Side-chain swaps in a minibinder against a bacterial polynucleotide kinase

A tryptophan sits on a helix of the target, a bacterial polynucleotide kinase, offering a broad ring and a hydrogen-bond donor right beside an arginine. The binder is a 66-residue helical protein. Nothing here is measured: every structure and every effect is a computed prediction.

Target sequence: MDGWIGVDLDGTLAHLGGYKGMDFIGSPITVMVNRVKRWLELGIRVKILTARVADDPDGHNKKVIEAYLKQHVGQVLEITCQKDMNMFELWDDRCVQVVKNTGLRVGEERRIHTREAAAR

Starting binder: RRLYFDFYDSPDFRVFRQMLRAYDDLAELIEALAADGDDGGAVFYRAIRKELAKFLKKLYKRLRRQ

Backbone model:
Amino acid sequence: MDGWIGVDLDGTLAHLGGYKGMDFIGSPITVMVNRVKRWLELGIRVKILTARVADDPDGHNKKVIEAYLKQHVGQVLEITCQKDMNMFELWDDRCVQVVKNTGLRVGEERRIHTREAAAR
Amino acid sequence: RRLYFDFYDSPDFRVFRQMLRAYDDLAELIEALAADGDDGGAVFYRAIRKELAKFLKKLYKRLRRQ
Repeated sequence: MDGWIGVDLDGTLAHLGGYKGMDFIGSPITVMVNRVKRWLELGIRVKILTARVADDPDGHNKKVIEAYLKQHVGQVLEITCQKDMNMFELWDDRCVQVVKNTGLRVGEERRIHTREAAAR
Repeated sequence: RRLYFDFYDSPDFRVFRQMLRAYDDLAELIEALAADGDDGGAVFYRAIRKELAKFLKKLYKRLRRQ
């Protein structure tokens, strides 16, 4: 099994302050860059999971991101817009985490138990 | 037959992820202690983090073989 952590670019690894075209990536978010570096040191596979490469037929957007990664992370990482069966963790500023097999957001199960206990 | 999703939700993989979070938290604690001038605390937790890194590498290698 060759599991990987998916990390979003804009708003997660790089500051997102507004649209400035596909050639611009914001400054690195230091705490997140340091996490990625630590995971790579452990031998954990990390991919950048970004919409920027969803429509990138000549690979230009990918090359811009690769240069950014070389500069701020110190190595080129895999870049994708698709997850696969080996993604075991996702870091994304627009994520809502759900509790497995429940459809509930993390924290919602506590509110349900509290209402049921009060109704007794 | 174990599906990929069931594998990453296994008890031992959950332990790995919990330890990985602790590893990240230790790195942040060490930085905060150093910034506050508590060099003794930073040295202490660096040693603990080093041992945790060794165990994480072993556990991840074991999980990858499954």

The binder's second helix runs past the target's Arg35, Arg38, Trp39, Ile44 and Phe88. Its first helix meets the target's N-terminus and the loop around Asn86, and its third covers Leu42. Each variant is built on and compared with the baseline, the best design so far.

For the L20I/L56M variant, predicted affinity declines. In the baseline, binder Leu20 rests against the target's Trp39 and Ile44, and binder Leu56 against Leu42. Both swaps keep a hydrophobic side chain but change its shape, which may spoil the fit, though the variant's position on the target is too uncertain to tell.

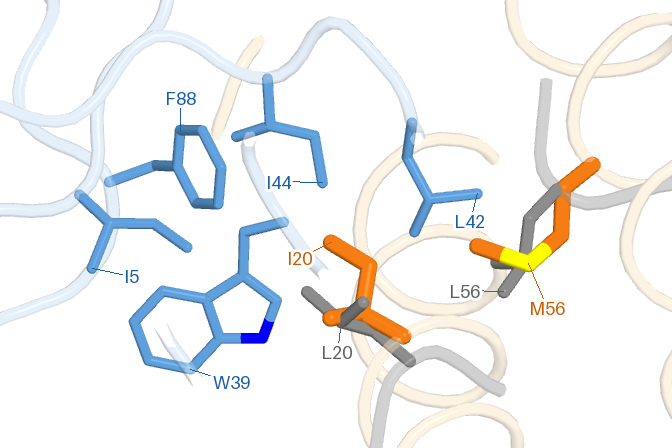
L20I/L56M near the target's Trp39, Leu42 and Ile44, with old side chains gray, new ones orange and target residues blue. Each close-up shows one of several predicted models, with close polar atoms joined by dashes; the discussion ignores those that don't recur across predictions.

With Y4F/R14K/L20F/E28R, the modelled complex seems much more loosely bound, and no dependable binding mode emerges. Binder Glu28 had paired with the target's Arg35, so an arginine there plausibly turns attraction into repulsion. The added bulk at binder position 20 is another suspect.

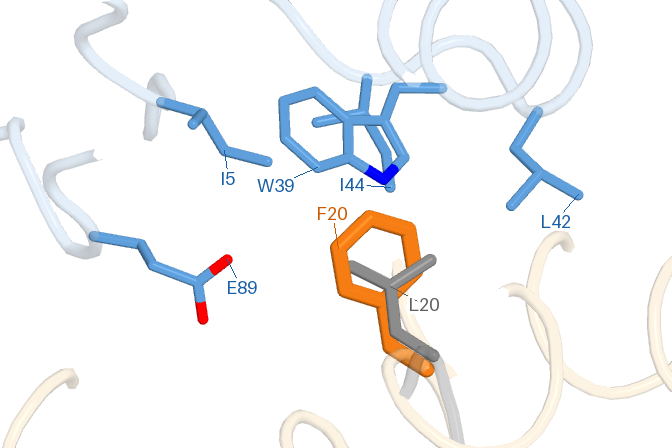
L20F with the target's Trp39, Leu42 and Ile44.

Modelling suggests that with R14Y the binder loses affinity. Binder Arg14 lies near the target's Lys100, so removing its positive charge might have been expected to help. The variant cannot be placed reliably, and the old contacts do not explain the loss.

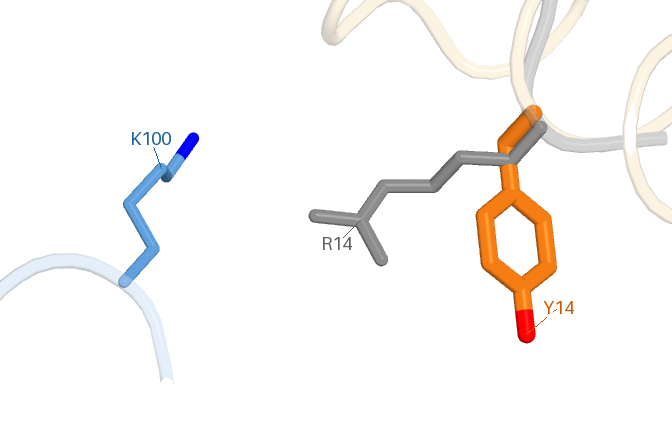
R14Y with the target's Lys100.

L20V/D24K: predicted binding deteriorates sharply versus the baseline. Binder Asp24 had formed a salt bridge with the target's Arg38 and a hydrogen bond to Trp39. Lysine brings positive charge to an already positive patch, while valine shortens the hydrophobic reach of binder position 20. Either could matter, and the new contacts are unresolved.

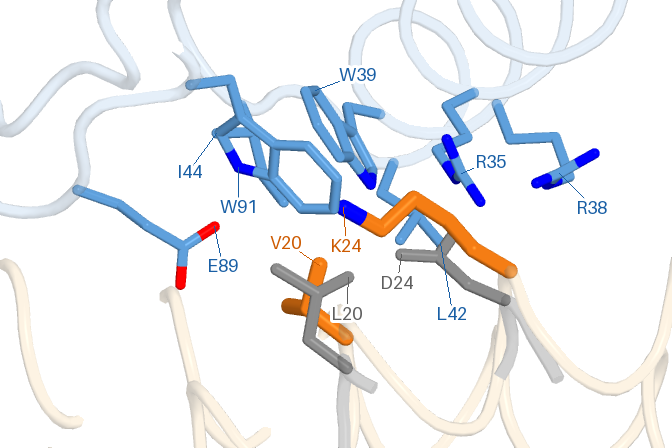
L20V/D24K laid onto the baseline's pose, with the target's Arg35, Arg38, Trp39 and Ile44.

Y8Q/Y23Q/K57M/R64P is predicted to make the binder hold the target less well. It removes binder Tyr8 from the target's Asn86 and Phe88, and binder Tyr23 from Arg38 and Leu42. Proline also lacks a backbone NH and may distort the binder's third helix where it meets the target's Met1. With no settled placement, these costs cannot be separated.

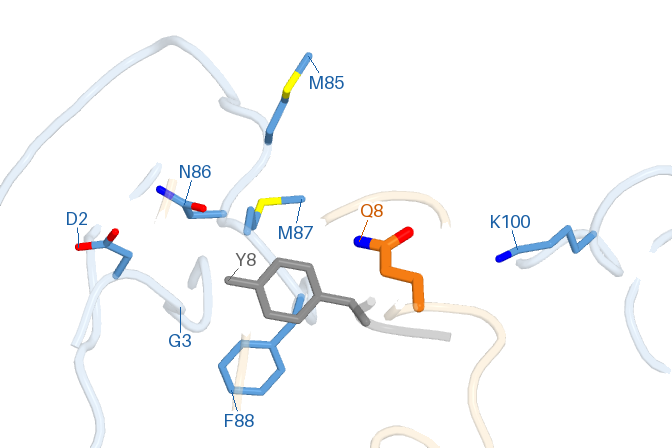
Y8Q with the target's Gly3, Asn86 and Phe88.

Against the target, the F13R variant is predicted to perform better than the baseline. Binder Phe13 lay against the target's Phe88, which the arginine only grazes. Binder Tyr60 gains a hydrogen bond to the backbone of the target's Arg45, but binder Phe7 and Tyr8 lose contacts, so the improvement has no clear structural explanation. F13R is carried forward.

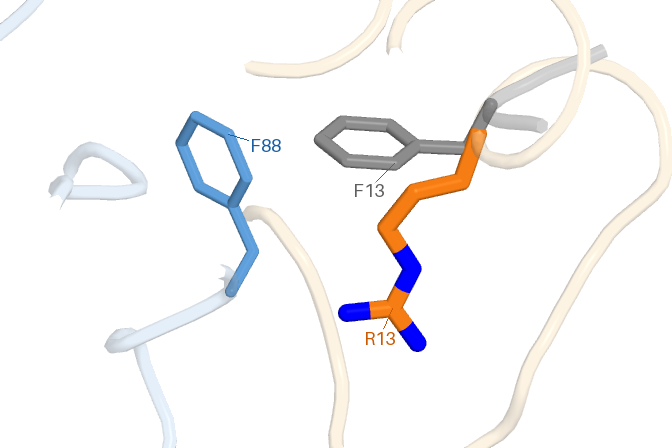
F13R with the target's Phe88.

For the R13F/D24T/E28D/R49L variant, computed affinity improves. Binder Phe13 returns to the target's Phe88. Binder Thr24 gives up the aspartate's salt bridge to Arg38, but keeps the hydrogen bond to Trp39 and leans on Arg35. Binder Asp28 now pairs with both of these target arginines, and R49L removes a positive charge that sat near Arg38. Binder Arg21 loses its salt bridge to the target's Glu89. Better charge matching around the arginines is a plausible reason for the gain, though no swap is isolated. All four enter the baseline.

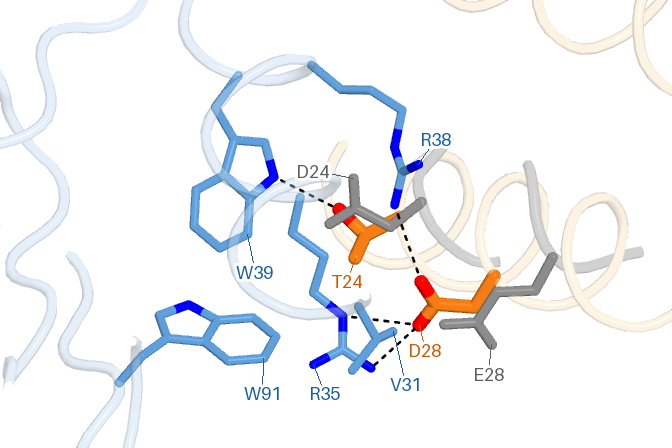
D24T/E28D with the target's Arg35, Arg38 and Trp39.

With K57R, the modelled complex seems about as tightly bound. Both side chains lie against the target's Leu42, and arginine adds a hydrogen bond to the backbone of Glu41. That bond may do little more than replace one to water. The baseline keeps Lys57.

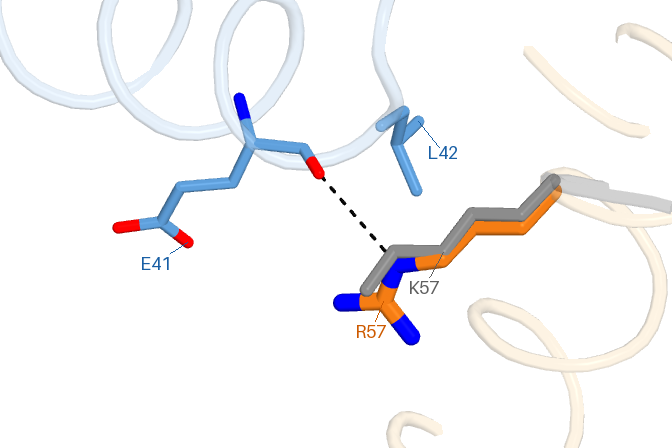
K57R with the target's Glu41 and Leu42.

Modelling suggests that with A27Q the binder loses much of its affinity. Like the alanine, binder Gln27 touches the target's Arg38, and it adds a hydrogen bond to the backbone of Asn34. However, binder Glu31 loses its salt bridge to Arg38. The longer side chain probably crowds this arginine, at a cost the new bond does not repay.

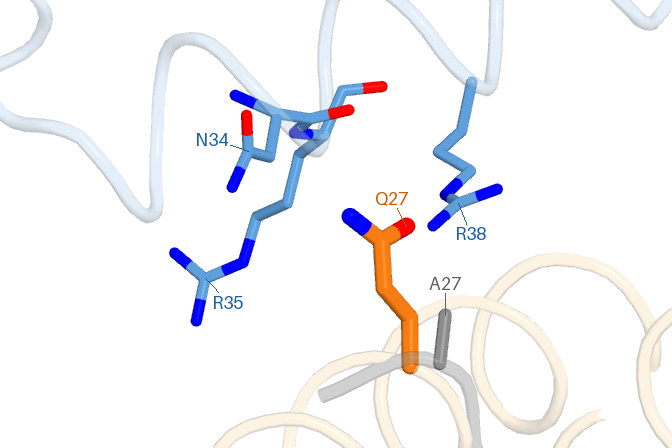
A27Q with the target's Asn34, Arg35 and Arg38.

F7W/L20F/Y60M/R64Y: computed binding falls far below the baseline. Binder Phe20 reaches the target's Ile5 and Trp39 as well as Ile44. Binder Trp7 engages the target's Gly3, Asn86 and Phe88, while its neighbour Tyr8 loses its hold on Gly3 and its hydrogen bond to Asn86. Binder positions 60 and 64 lose their hydrogen bonds to the backbone of the target's Gly3 and Met1, respectively. The extra hydrophobic contact apparently does not make up for the polar anchors given up.

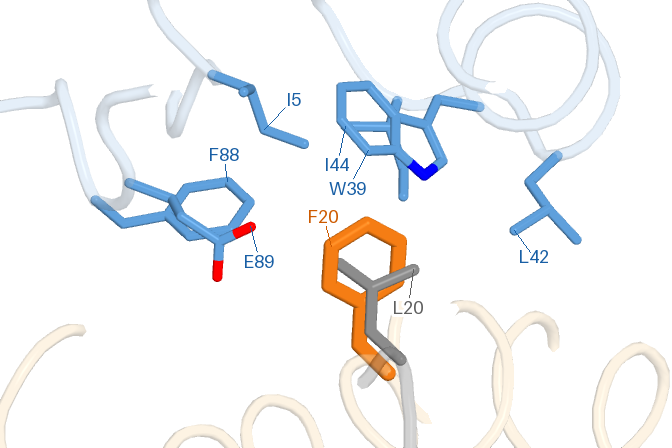
L20F with the target's Ile5, Trp39 and Ile44.

Y8F/R64F is predicted to make the binder hold the target about as well as before. Without its hydroxyl, binder residue 8 loses the hydrogen bond to the target's Asn86 and touches only Phe88. Binder Phe64 trades a backbone bond with the target's Met1 for contact with Asp2, Gly3 and Phe88. Losses and gains may cancel, and neither swap is kept.

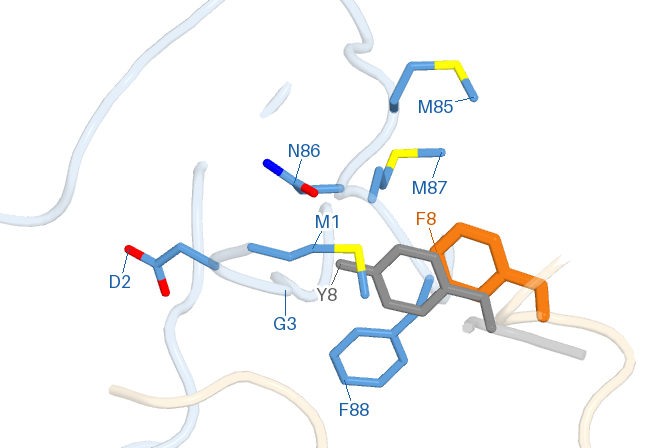
Y8F with the target's Gly3, Asn86 and Phe88.

Against the target, the Y4W/F5M/R64Y/Q66Y variant is expected to perform worse than the baseline. Binder Trp4 keeps contact with the target's Met85, but binder Met5 loses it, and Tyr66 finds no lasting partner. Binder Tyr64 settles against the target's Asp2 and Gly3 without the backbone bond to Met1. Binder Phe7 and Tyr8 also lose contacts, suggesting a less well-seated first helix.

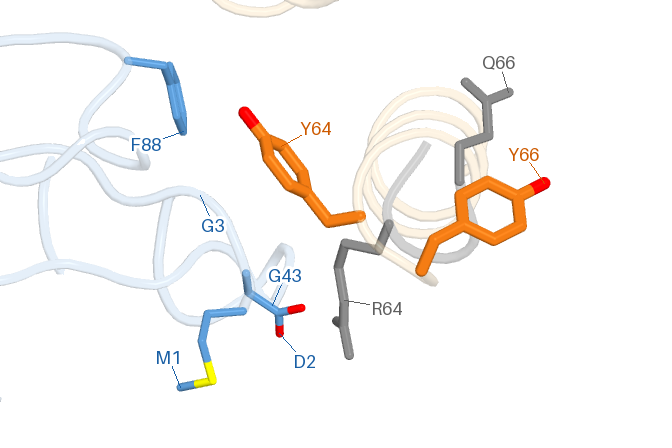
R64Y/Q66Y with the target's Met1, Asp2 and Gly3.

For the L20I/R64E variant, predicted affinity declines. Binder Ile20 keeps the target's Ile44 and adds Phe88, and binder Glu64 still hydrogen-bonds to the backbone of Met1. Elsewhere, binder Phe7, Phe16 and Leu56 slip off the target's Met1, Phe88 and Leu42, respectively. The branched isoleucine may shift the packing, or the glutamate may sit poorly near the target's Asp2.

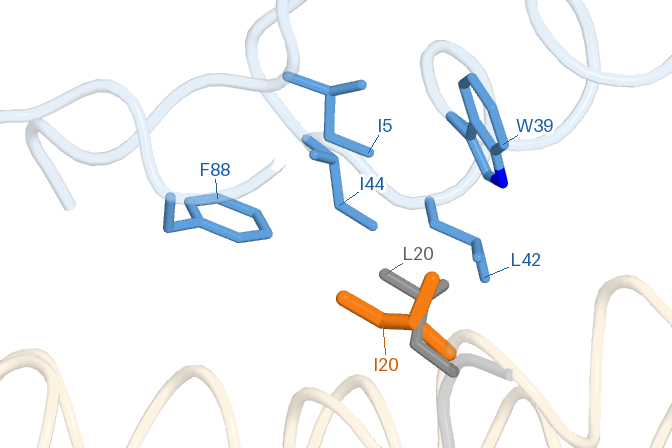
L20I with the target's Trp39, Ile44 and Phe88.

With R2I/E31D, the modelled complex seems more tightly bound. Binder position 2 makes no lasting target contact either way. Binder Asp31 keeps the salt bridge to the target's Arg38 but, in this model, drops the glutamate's contacts with Asn34, while binder Asp9 gains contact with Lys100. A shorter acid may pay less to be held in place, though the credit cannot be assigned. Both swaps are carried forward.

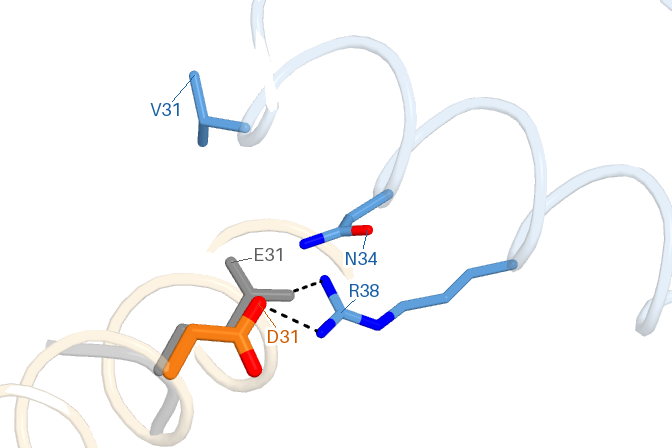
E31D with the target's Val31, Asn34 and Arg38.

Modelling suggests that with F13D/R14K/A27E/D31P the binder loses a great deal of affinity. Binder Asp13 leaves the target's Phe88, and Lys14, like the arginine before it, has no stable partner. Binder Glu27 forms a salt bridge with the target's Arg38, but Pro31 forfeits one and may kink the binder's helix. As with glutamine, a long side chain at binder position 27 accompanies a large loss, even with a complementary charge.

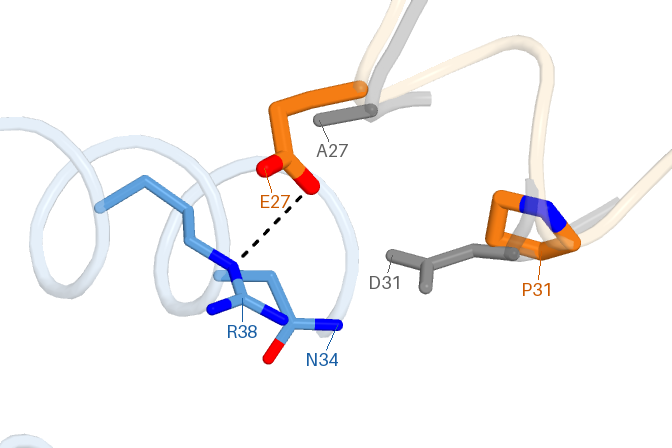
A27E/D31P with the target's Asn34 and Arg38.

L3R/A27G: predicted binding improves over the baseline. Binder Arg3 only brushes the target's Met1. Where alanine's methyl group touched the target's Arg38, binder Gly27 hydrogen-bonds to it through the backbone. Binder Tyr23 gains a bond to that arginine's backbone and Thr24 settles against Trp39, although Asp28 loses its salt bridge to Arg38. Removing the methyl plausibly lets the helices approach more closely, but a contribution from L3R cannot be excluded. Both swaps are kept.

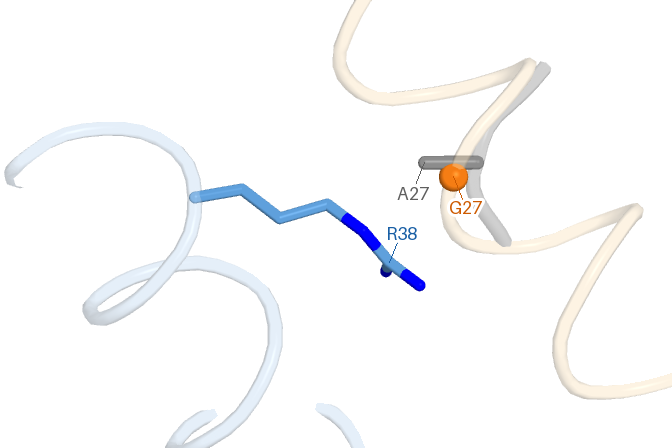
A27G with the target's Arg38.

This variant is the best overall, predicted to bind far better than the start and with a confidently modelled interface. It carries R2I/L3R/D24T/A27G/E28D/E31D/R49L.

Final binder: RIRYFDFYDSPDFRVFRQMLRAYTDLGDLIDALAADGDDGGAVFYRAILKELAKFLKKLYKRLRRQ

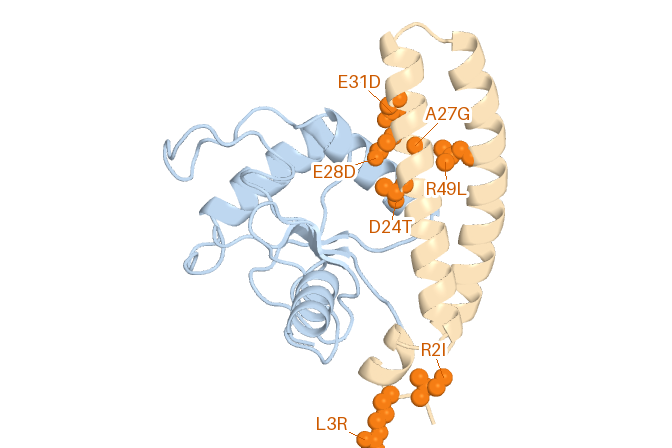
The final complex, with the target pale blue, the binder pale orange and side chains that differ from the start as orange spheres.

The predictions favor a binder that gives the target's Arg38 room and meets the arginine patch with acids. That means a very small residue at binder position 27, aspartates at 28 and 31 for the target's Arg35 and Arg38, and a small hydrogen-bonding residue at 24 for Trp39. They disfavor long side chains at 27 and positive charge at 24, 28 or 49, although only A27Q was tested alone among these swaps.

Along the hydrophobic stretch, the predictions favor keeping binder Leu20 and Phe16 against the target's Ile44 and Phe88, and binder Tyr23 and Leu56 against Leu42. Every variant replacing Leu20 fares worse, though always alongside other swaps. Binder Tyr8 and Tyr60 supply rings that also hydrogen-bond near the target's N-terminus, and binder Asp9 and Arg17 pair with the target's Lys100 and Glu89. Binder positions 13 and 57 tolerate arginine, and Tyr8 can become phenylalanine when paired with R64F. Helix prolines are best avoided, as is bulk added just to gain a contact at the expense of neighbouring ones.